Scientist: The target is a phage protein from an unclassified Paenibacillus, possibly just one domain of it.

Target sequence: MELVEKNHLKINYPKGFYLVKQIIDELDPVDLLDMGAPEDEHDFLTADVLKILIDDRLEEVKQLLINAYSDYGFGVEKVVDEHKESFYKKIEDTTIKINSIYNAVKEEAILS

Starting minibinder, 75 residues: QNRRRRYLKYFSVKVGKYEYKFLLYEEDGEEKIRIKIINPDSTLLIVSKKGEWLDIDGNSITLPEEIKEIIKKLQ

Here is the predicted structure of the unmutated complex.
């Protein structure tokens, strides 16, 4: 996603962006925030998820999260076999949380 | 471009009761290292500034020789 589109989503869907951001920052892919990255480090991923929700493509969220780790350079292929189940469970749990805020995101998108 | 970091390595090393998490990344054409020190009671993030390892409050942190050797190999 380009910077202009990310900024557009953040400005025009601020409630949706905030709700998704709370979930994505909790996942904290590659522990980047935990290791001291800026608070907006995951904002492009947050915007990607938000776009998927606005576009009614909820089924793509899980794969988007998996791909995000690869985009950061630390995808599932670098996860040792004994930790792969935990990796996918974390993704699944995050997908469930995103599903739980979907209606609120769509409500904002309809009104805007 | 200038707003994104390129992440190079992320790993942990255990020395005694402490765990040292390393993040090696590139920012503005420079390779940088962040280290998080984890013990049973607390965690501490340290960064390098002018050859010193400092916590978020600016206090100097002494590292074990094994950790110093790892830092040398990363640089």
């Amino acid at each position: 996603m380009e910077l202009v589109e990310k900024n557009h989503l953040k400005i025009n869907y601020p409630k949706g962006f905030y709700l998704v951001k709370q979930i994505i920052d909790e996942l904290d892919p590659v522990d980047l925030l935990d290791m001291g990255a800026p608070e907006d480090e995951h904002d492009f991923l947050t915007a990607d998820v938000l776009k998927i929700l606005i576009d009614d493509r909820l089924e793509e969220v899980k794969q988007l999260l998996i791909n995000a780790y690869s985009d950061y350079g630390f995808g599932v292929e670098k996860v040792v076999d004994e930790h792969k189940e935990s990796f996918y469970k974390k993704i699944e749990d995050t997908t469930i949380k995103i599903n739980s805020i979907y209606n609120a995101v769509k409500e904002e998108a309809i009104l805007s | 471009q200038n707003r994104r970091r390129r992440y190079l390595k992320y790993f942990s090393v255990k020395v005694g009761k402490y765990e040292y998490k390393f993040l090696l990344y590139e920012e503005d054409g420079e390779e940088k290292i962040r280290i998080k020190i984890i013990n049973p009671d607390s965690t501490l993030l340290i960064v390098s500034k002018k050859g010193e390892w400092l916590d978020i409050d600016g206090n100097s942190i002494t590292l074990p020789e094994e950790i110093k050797e790892i830092i040398k190999k990363l640089q």

What is the site like?

Colleague: It spans helices and loops, mixing acidic target residues such as Asp31, Asp34 and Glu41 with hydrophobic ones such as Leu32, Met35 and Phe74. All structures and binding outcomes here are computed, not measured.

Scientist: The first round substitutes Glu31Leu and Ile46Leu in the binder's strands and Ile71Val in its helix. What happens?

Colleague: The set is predicted to be advantageous and becomes the baseline. The starting design has no reliable placement on the target, whereas this one does. None of the new residues makes steady contact, so contacts don't explain the gain.

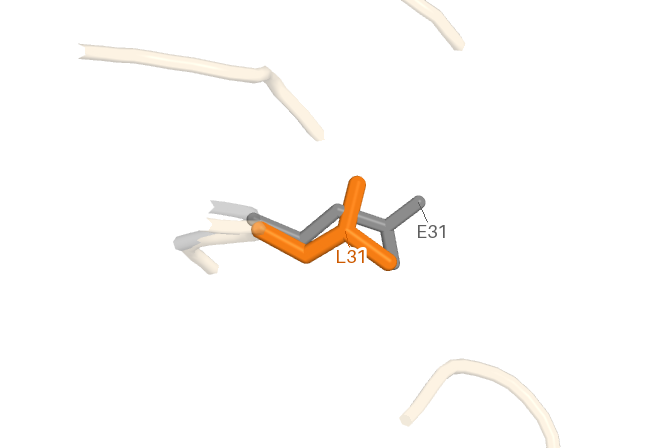
Glu31Leu, with no target residue near enough to draw; close-ups show old side chains in gray, new ones in orange and target residues in blue. Here and below, any dashes link polar atoms that lie close in one sampled model; the description keeps to bonds found in a majority of the models.

Scientist: What about Gln1Met, Arg3Leu, Tyr7Phe and Phe22Leu?

Colleague: They are predicted to be damaging, and the placement becomes uncertain. In the baseline, binder Arg3 rests against target Tyr72, while binder Tyr7, on the first strand, meets target Leu32 and Phe74 and hydrogen-bonds to target Glu41. Phenylalanine lacks the hydroxyl for that bond, which may contribute.

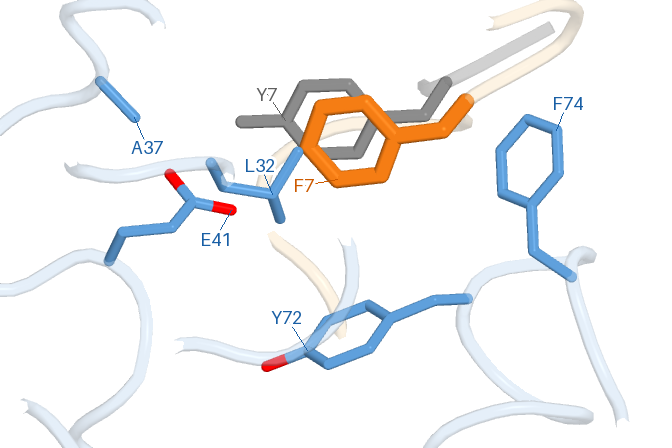
Tyr7Phe beside target Leu32, Glu41, Tyr72 and Phe74.

Scientist: And Arg5Lys, Tyr7Ser, Tyr10Phe and Arg34Asp?

Colleague: Severely damaging, by prediction, with no dependable complex. Serine removes binder Tyr7's ring, and phenylalanine cannot make binder Tyr10's hydrogen bond to target Asp31. Binder Arg34, which lies against target Met35, also turns negative near an acidic surface. Any of these could matter.

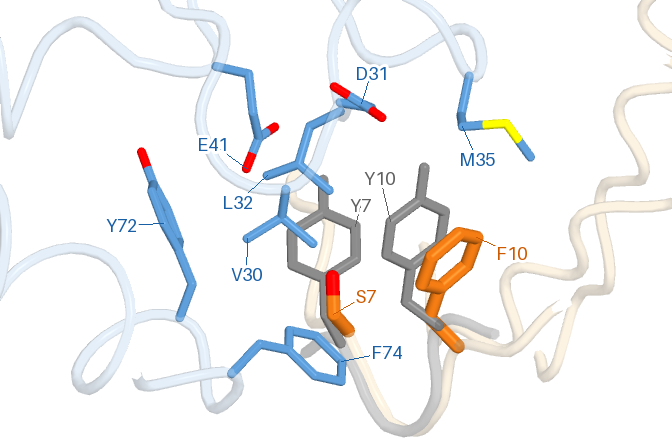
Tyr10Phe and Tyr7Ser laid onto the baseline pose, near target Asp31, Met35, Glu41 and Phe74.

Scientist: How do Tyr7Trp and Arg34Thr fare?

Colleague: The pair is predicted to be damaging and leaves the binder's position unclear. Tryptophan may fit poorly where tyrosine reaches target Glu41, and threonine is probably too short to keep arginine's hydrogen bond to the target's Gly36 backbone.

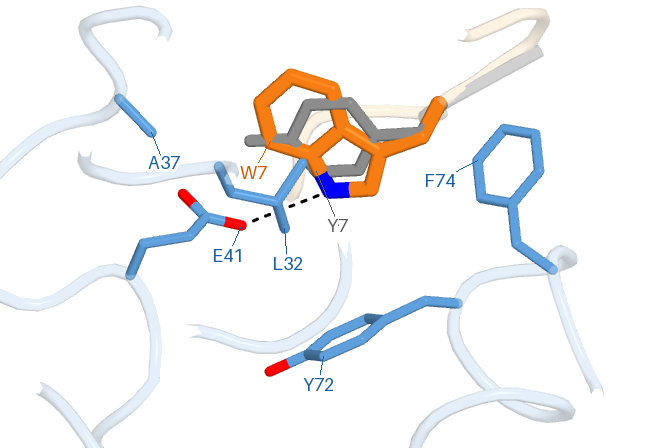
Tyr7Trp among target Leu32, Glu41, Tyr72 and Phe74.

Scientist: Next come Arg5Ile, Leu8Phe and Tyr10Ile.

Colleague: The prediction is damaging, without a trustworthy pose. Binder Arg5 gives up the charge that pairs with target Glu41. Isoleucine also probably cannot replace binder Tyr10, whose ring spreads across target Val30, Asp31, Met35 and Phe74.

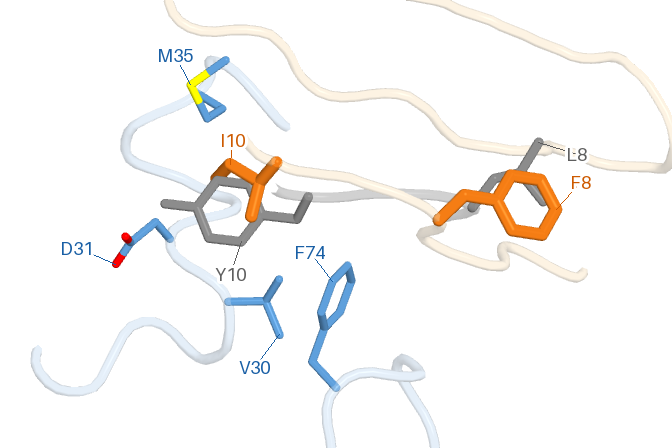
Tyr10Ile and Leu8Phe with target Val30, Asp31, Met35 and Phe74.

Scientist: What of Arg5Trp, Arg34Trp and Leu45Glu?

Colleague: These are predicted to be damaging, and no clear placement emerges. Bulky rings replace arginines that bond to target Glu41 and Gly36. On the fourth strand, a charge replaces the leucine touching target Met35, plausibly a poor match for that nonpolar side chain.

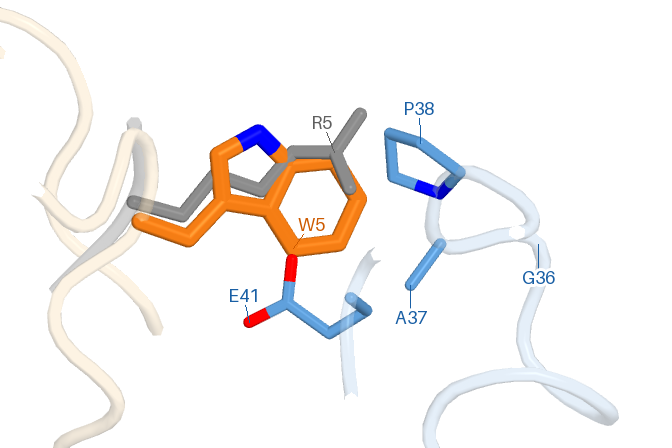
Arg5Trp near target Gly36, Ala37, Pro38 and Glu41.

Scientist: And Lys9Glu, Tyr18Asp and Thr43Asp?

Colleague: This round is predicted to be advantageous and is carried forward. Binder position 9 grazes target Phe74 before and after, and the others make no steady contact. Binder Arg5 loses its salt bridge, and binder Lys36 and Leu45 lose packing against target Asp34 and Met35 respectively, so the contacts leave the gain unexplained.

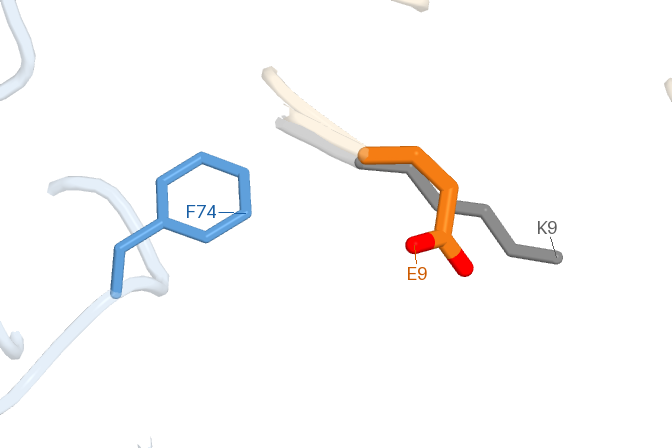
Lys9Glu beside target Phe74.

Scientist: What follows from Asn2Lys, Tyr7Phe, Glu9Asn and Tyr10Arg?

Colleague: A strongly damaging result is predicted, with the pose unresolved. Both binder tyrosines change, removing the hydroxyl that bonds to target Glu41 and the ring covering target Val30 and Met35. Flexible, charged arginine may be a poor substitute for that ring.

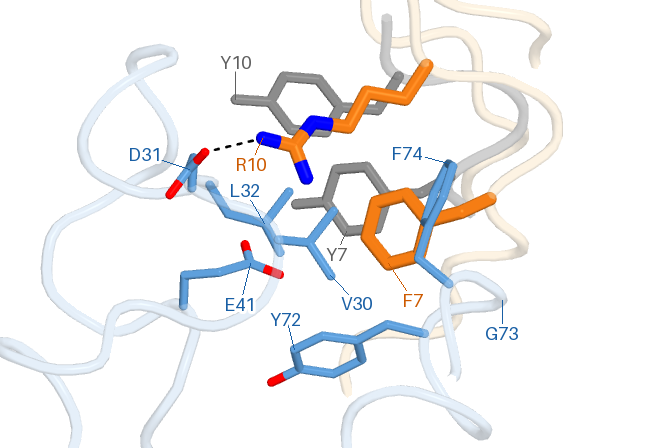
Tyr7Phe and Tyr10Arg with target Val30, Asp31, Glu41 and Phe74.

Scientist: How about Glu19Ile and Leu24Ala, on the second strand?

Colleague: They are predicted to be advantageous and join the baseline. Neither position steadily touches the target, so the effect may be indirect. Binder Lys21 gains a salt bridge to target Asp31, and binder Leu45 regains target Met35, although binder Tyr10 and Arg34 lose their packing on that methionine.

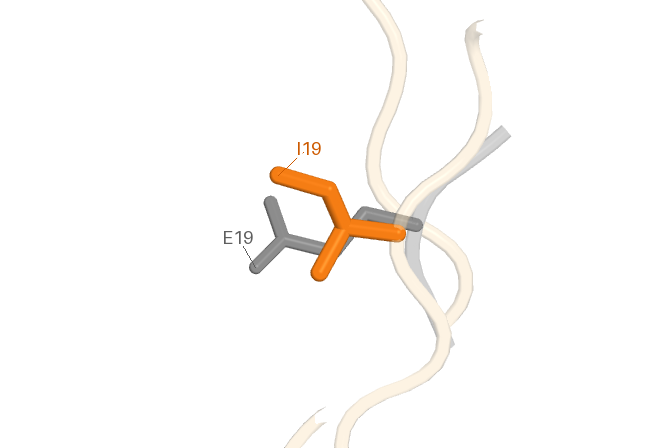
Glu19Ile, with no target residue close enough to show.

Scientist: Then Leu8Tyr, Arg34Lys and Lys36Glu?

Colleague: Predicted to be very damaging, they leave no credible pose. Binder Lys36, on the third strand, forms a salt bridge with target Asp34 and hydrogen-bonds to its backbone. Glutamate would probably repel that aspartate.

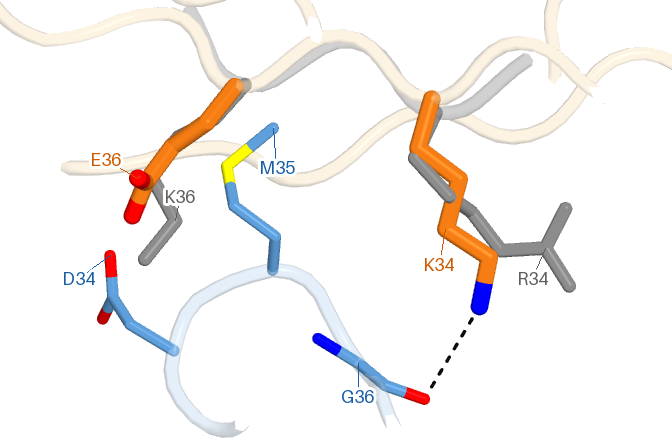
Lys36Glu and Arg34Lys near target Asp34, Met35 and Gly36.

Scientist: What do Gln1Ser, Arg4Asn, Asp18Thr and Lys32Phe do?

Colleague: Their predicted effect is severely damaging. Neutral asparagine loses binder Arg4's salt bridge to target Asp40. Binder Asn2 also loses its packing on target Phe44, and binder Lys36 its backbone bond to target Asp34. Binder Arg5 pairs with target Glu41 again, apparently without compensating.

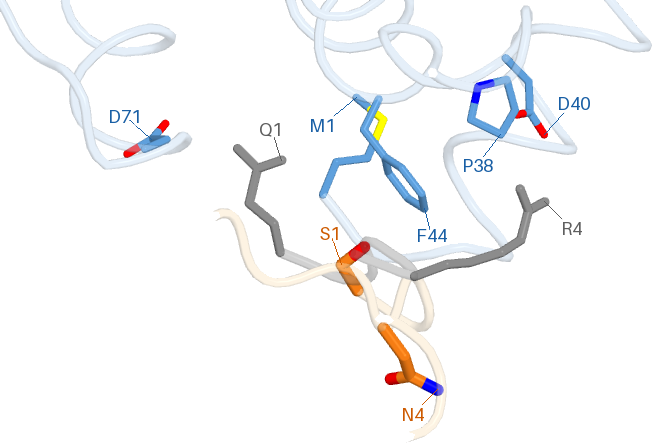
Gln1Ser and Arg4Asn with target Pro38, Asp40, Phe44 and Asp71.

Scientist: And Gln1Lys, Asn2Lys and Phe22Met?

Colleague: These are predicted to be tolerated, essentially neutral, so the baseline stays. The binder's tip loosens its contact with target Phe44, position 22 still brushes target Met35, and binder Tyr10 regains that methionine. The changes may offset each other.

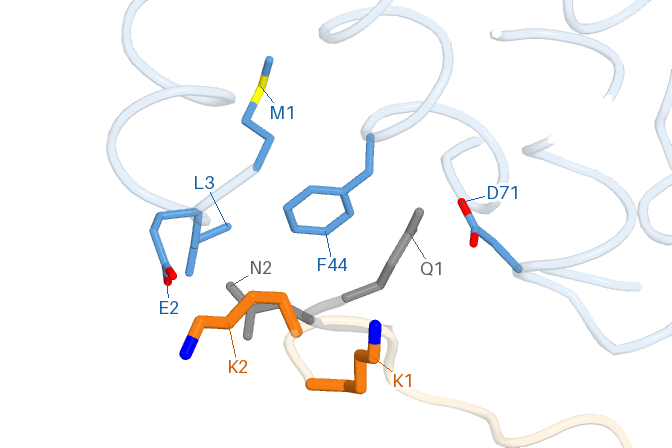
Asn2Lys and Gln1Lys near target Leu3, Phe44 and Asp71.

Scientist: Next are Phe22Leu, Tyr25Phe, Leu44Pro and Val47Thr.

Colleague: The combination is predicted to be advantageous and becomes the baseline. Leucine skims target Met35 as phenylalanine does, and the other positions have no steady contact. Binder Tyr10 settles against that methionine again, but it does so in the neutral round too, so that alone hardly explains the gain.

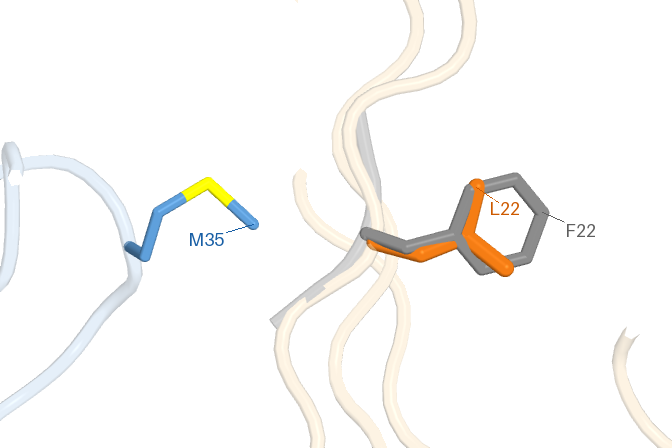
Phe22Leu beside target Met35.

Scientist: What about Leu22Ala with Leu45Glu?

Colleague: That pair is predicted to be highly damaging. Alanine still grazes target Met35, but binder position 45 trades its packing there for a faint contact with target Asp34, and binder Lys36 loses packing on that aspartate. Lost hydrophobic contact and neighboring negative charges are plausible causes.

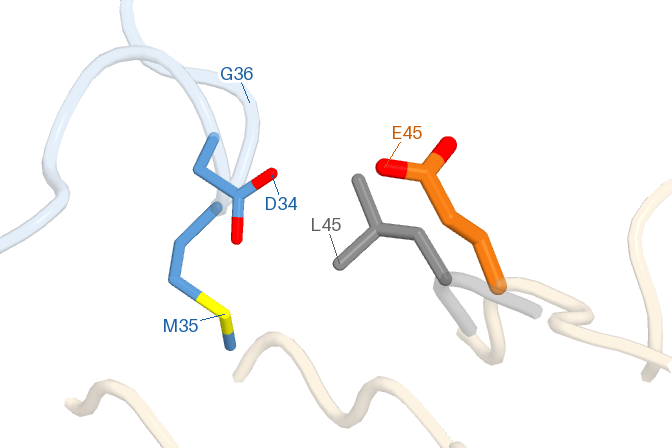
Leu45Glu with target Asp34, Met35 and Gly36.

Scientist: And Leu22Glu with Lys36Arg?

Colleague: Strongly damaging, the predictions say. Yet arginine keeps lysine's contacts with target Asp34 and Met35, and position 22 still lightly touches that methionine. The contacts offer no explanation, and neither substitution can be singled out.

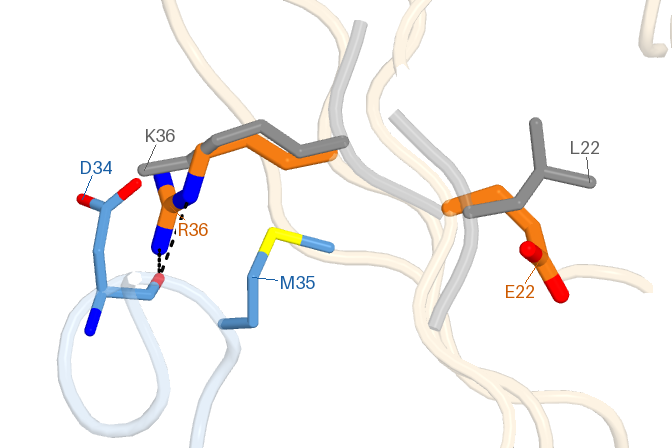
Lys36Arg and Leu22Glu beside target Asp34 and Met35.

Scientist: How do Arg5Gln, Lys21Arg and Lys36Ala turn out?

Colleague: They are predicted to be severely damaging, with no reliable placement. Alanine cannot keep binder Lys36's salt bridge to target Asp34. Arginine preserves binder Lys21's charge, but perhaps not the geometry that bridges target Asp31 and Asp34.

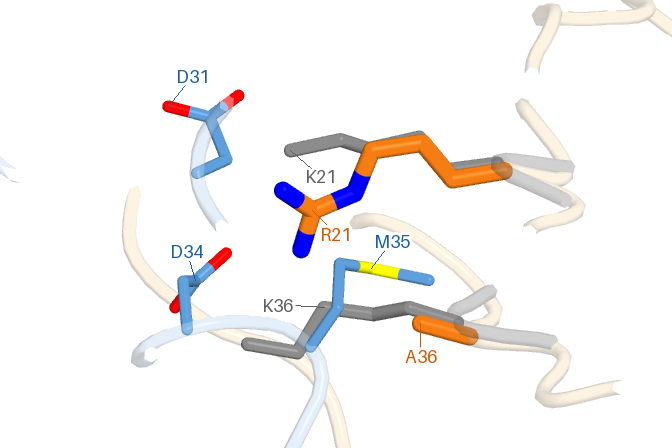
Lys21Arg and Lys36Ala laid onto the baseline pose, by target Asp31, Asp34 and Met35.

Scientist: What of Arg3Asn, Tyr10Glu and Leu45Val?

Colleague: The prediction is very damaging, and the pose is uncertain. Glutamate replaces the tyrosine ring with a negative charge where target Asp31 could repel it. The shorter side chains at binder positions 3 and 45 may also fall short of target Tyr72 and Met35.

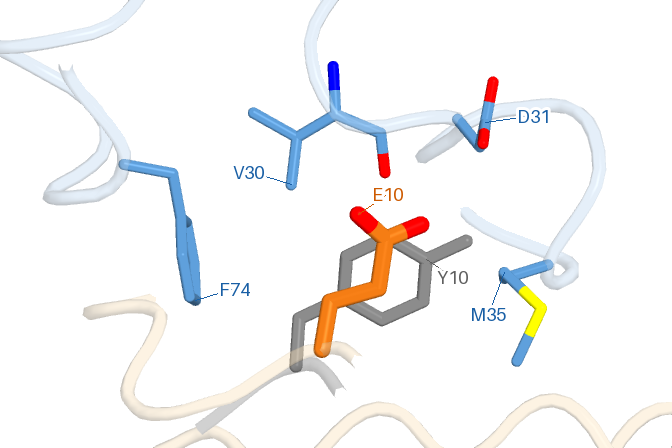
Tyr10Glu with target Val30, Asp31, Met35 and Phe74.

Scientist: Suppose Tyr10Glu comes with Arg3Ile and Leu45Phe instead?

Colleague: That is also predicted to be very damaging, again without a dependable complex. Suspicion falls on the shared loss of binder Tyr10's packing and hydrogen bond, though both rounds also replace binder Arg3 and Leu45.

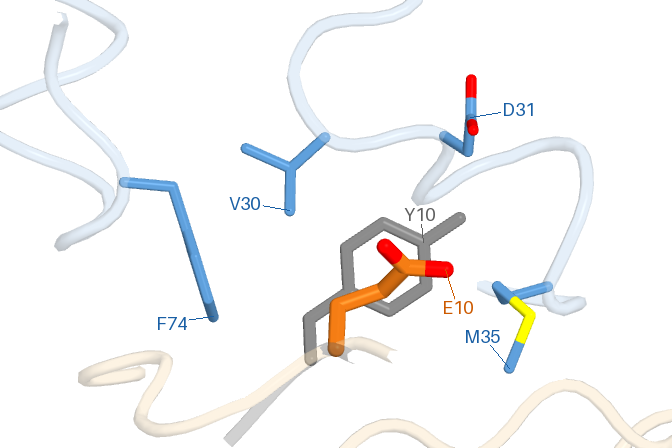
Tyr10Glu in this variant, near target Val30, Asp31, Met35 and Phe74.

Scientist: And Arg3Lys with Lys21Glu?

Colleague: Together they are predicted to be strongly damaging, leaving the placement unresolved. Reversing binder Lys21's charge probably turns attraction to target Asp31 and Asp34 into repulsion. Lysine may also lie less well than arginine against target Tyr72.

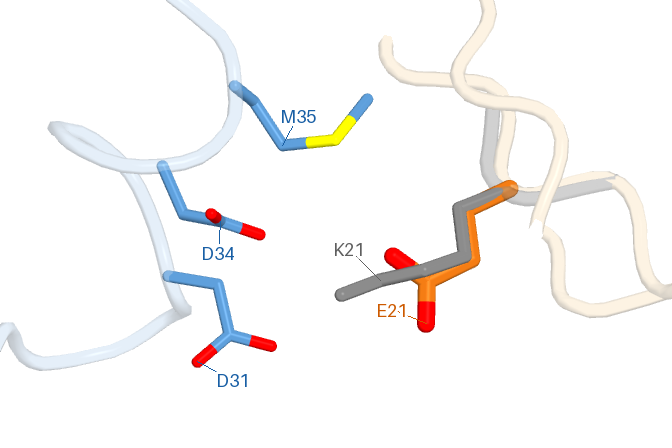
Lys21Glu laid onto the baseline pose, near target Asp31, Asp34 and Met35.

Scientist: Which design is best overall?

Colleague: The baseline from round thirteen, which also carries the substitutions from rounds one, seven and nine. It is predicted to be far better than the start, with a confidently modelled interface.

Final sequence: QNRRRRYLEYFSVKVGKDIYKLLAFEEDGELKIRIKIINPDSDPLLTSKKGEWLDIDGNSITLPEEIKEIVKKLQ

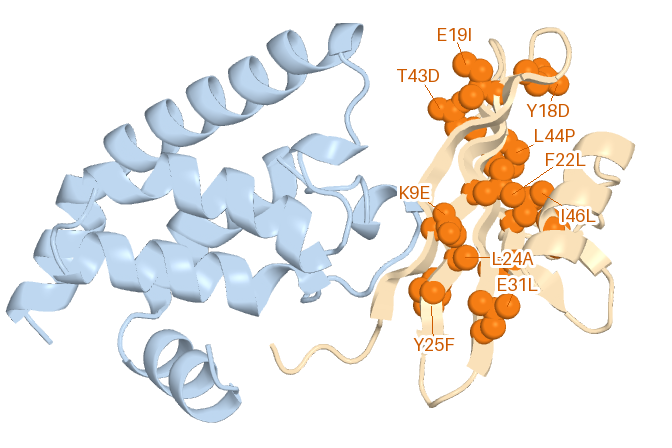
The final complex, with the target pale blue, the binder pale orange and side chains that differ from the start as orange spheres.

Scientist: So what does this target want from a binder?

Colleague: The predictions favor tyrosines at binder positions 7 and 10, with rings covering the hydrophobic patch around target Phe74 and hydrogen bonds to target Glu41 and Asp31. They favor well-placed positive charges: binder Lys21 for target Asp31 and Asp34, binder Lys36 for target Asp34, and binder Arg4 for target Asp40. Nonpolar binder Leu23 and Leu45 cover target Met35. In the binder's opening loop, Asn2 meets target Glu2 and Phe44, while binder Arg3 and Arg5 rest on target Tyr72 and Ala37.

They disfavor replacing either tyrosine or putting acids at binder positions 10, 21, 22, 34, 36 or 45, although substitutions always come in groups, so each preference is an inference. The predicted gains come from keeping the main contact residues while varying positions at the edge of the interface or away from it.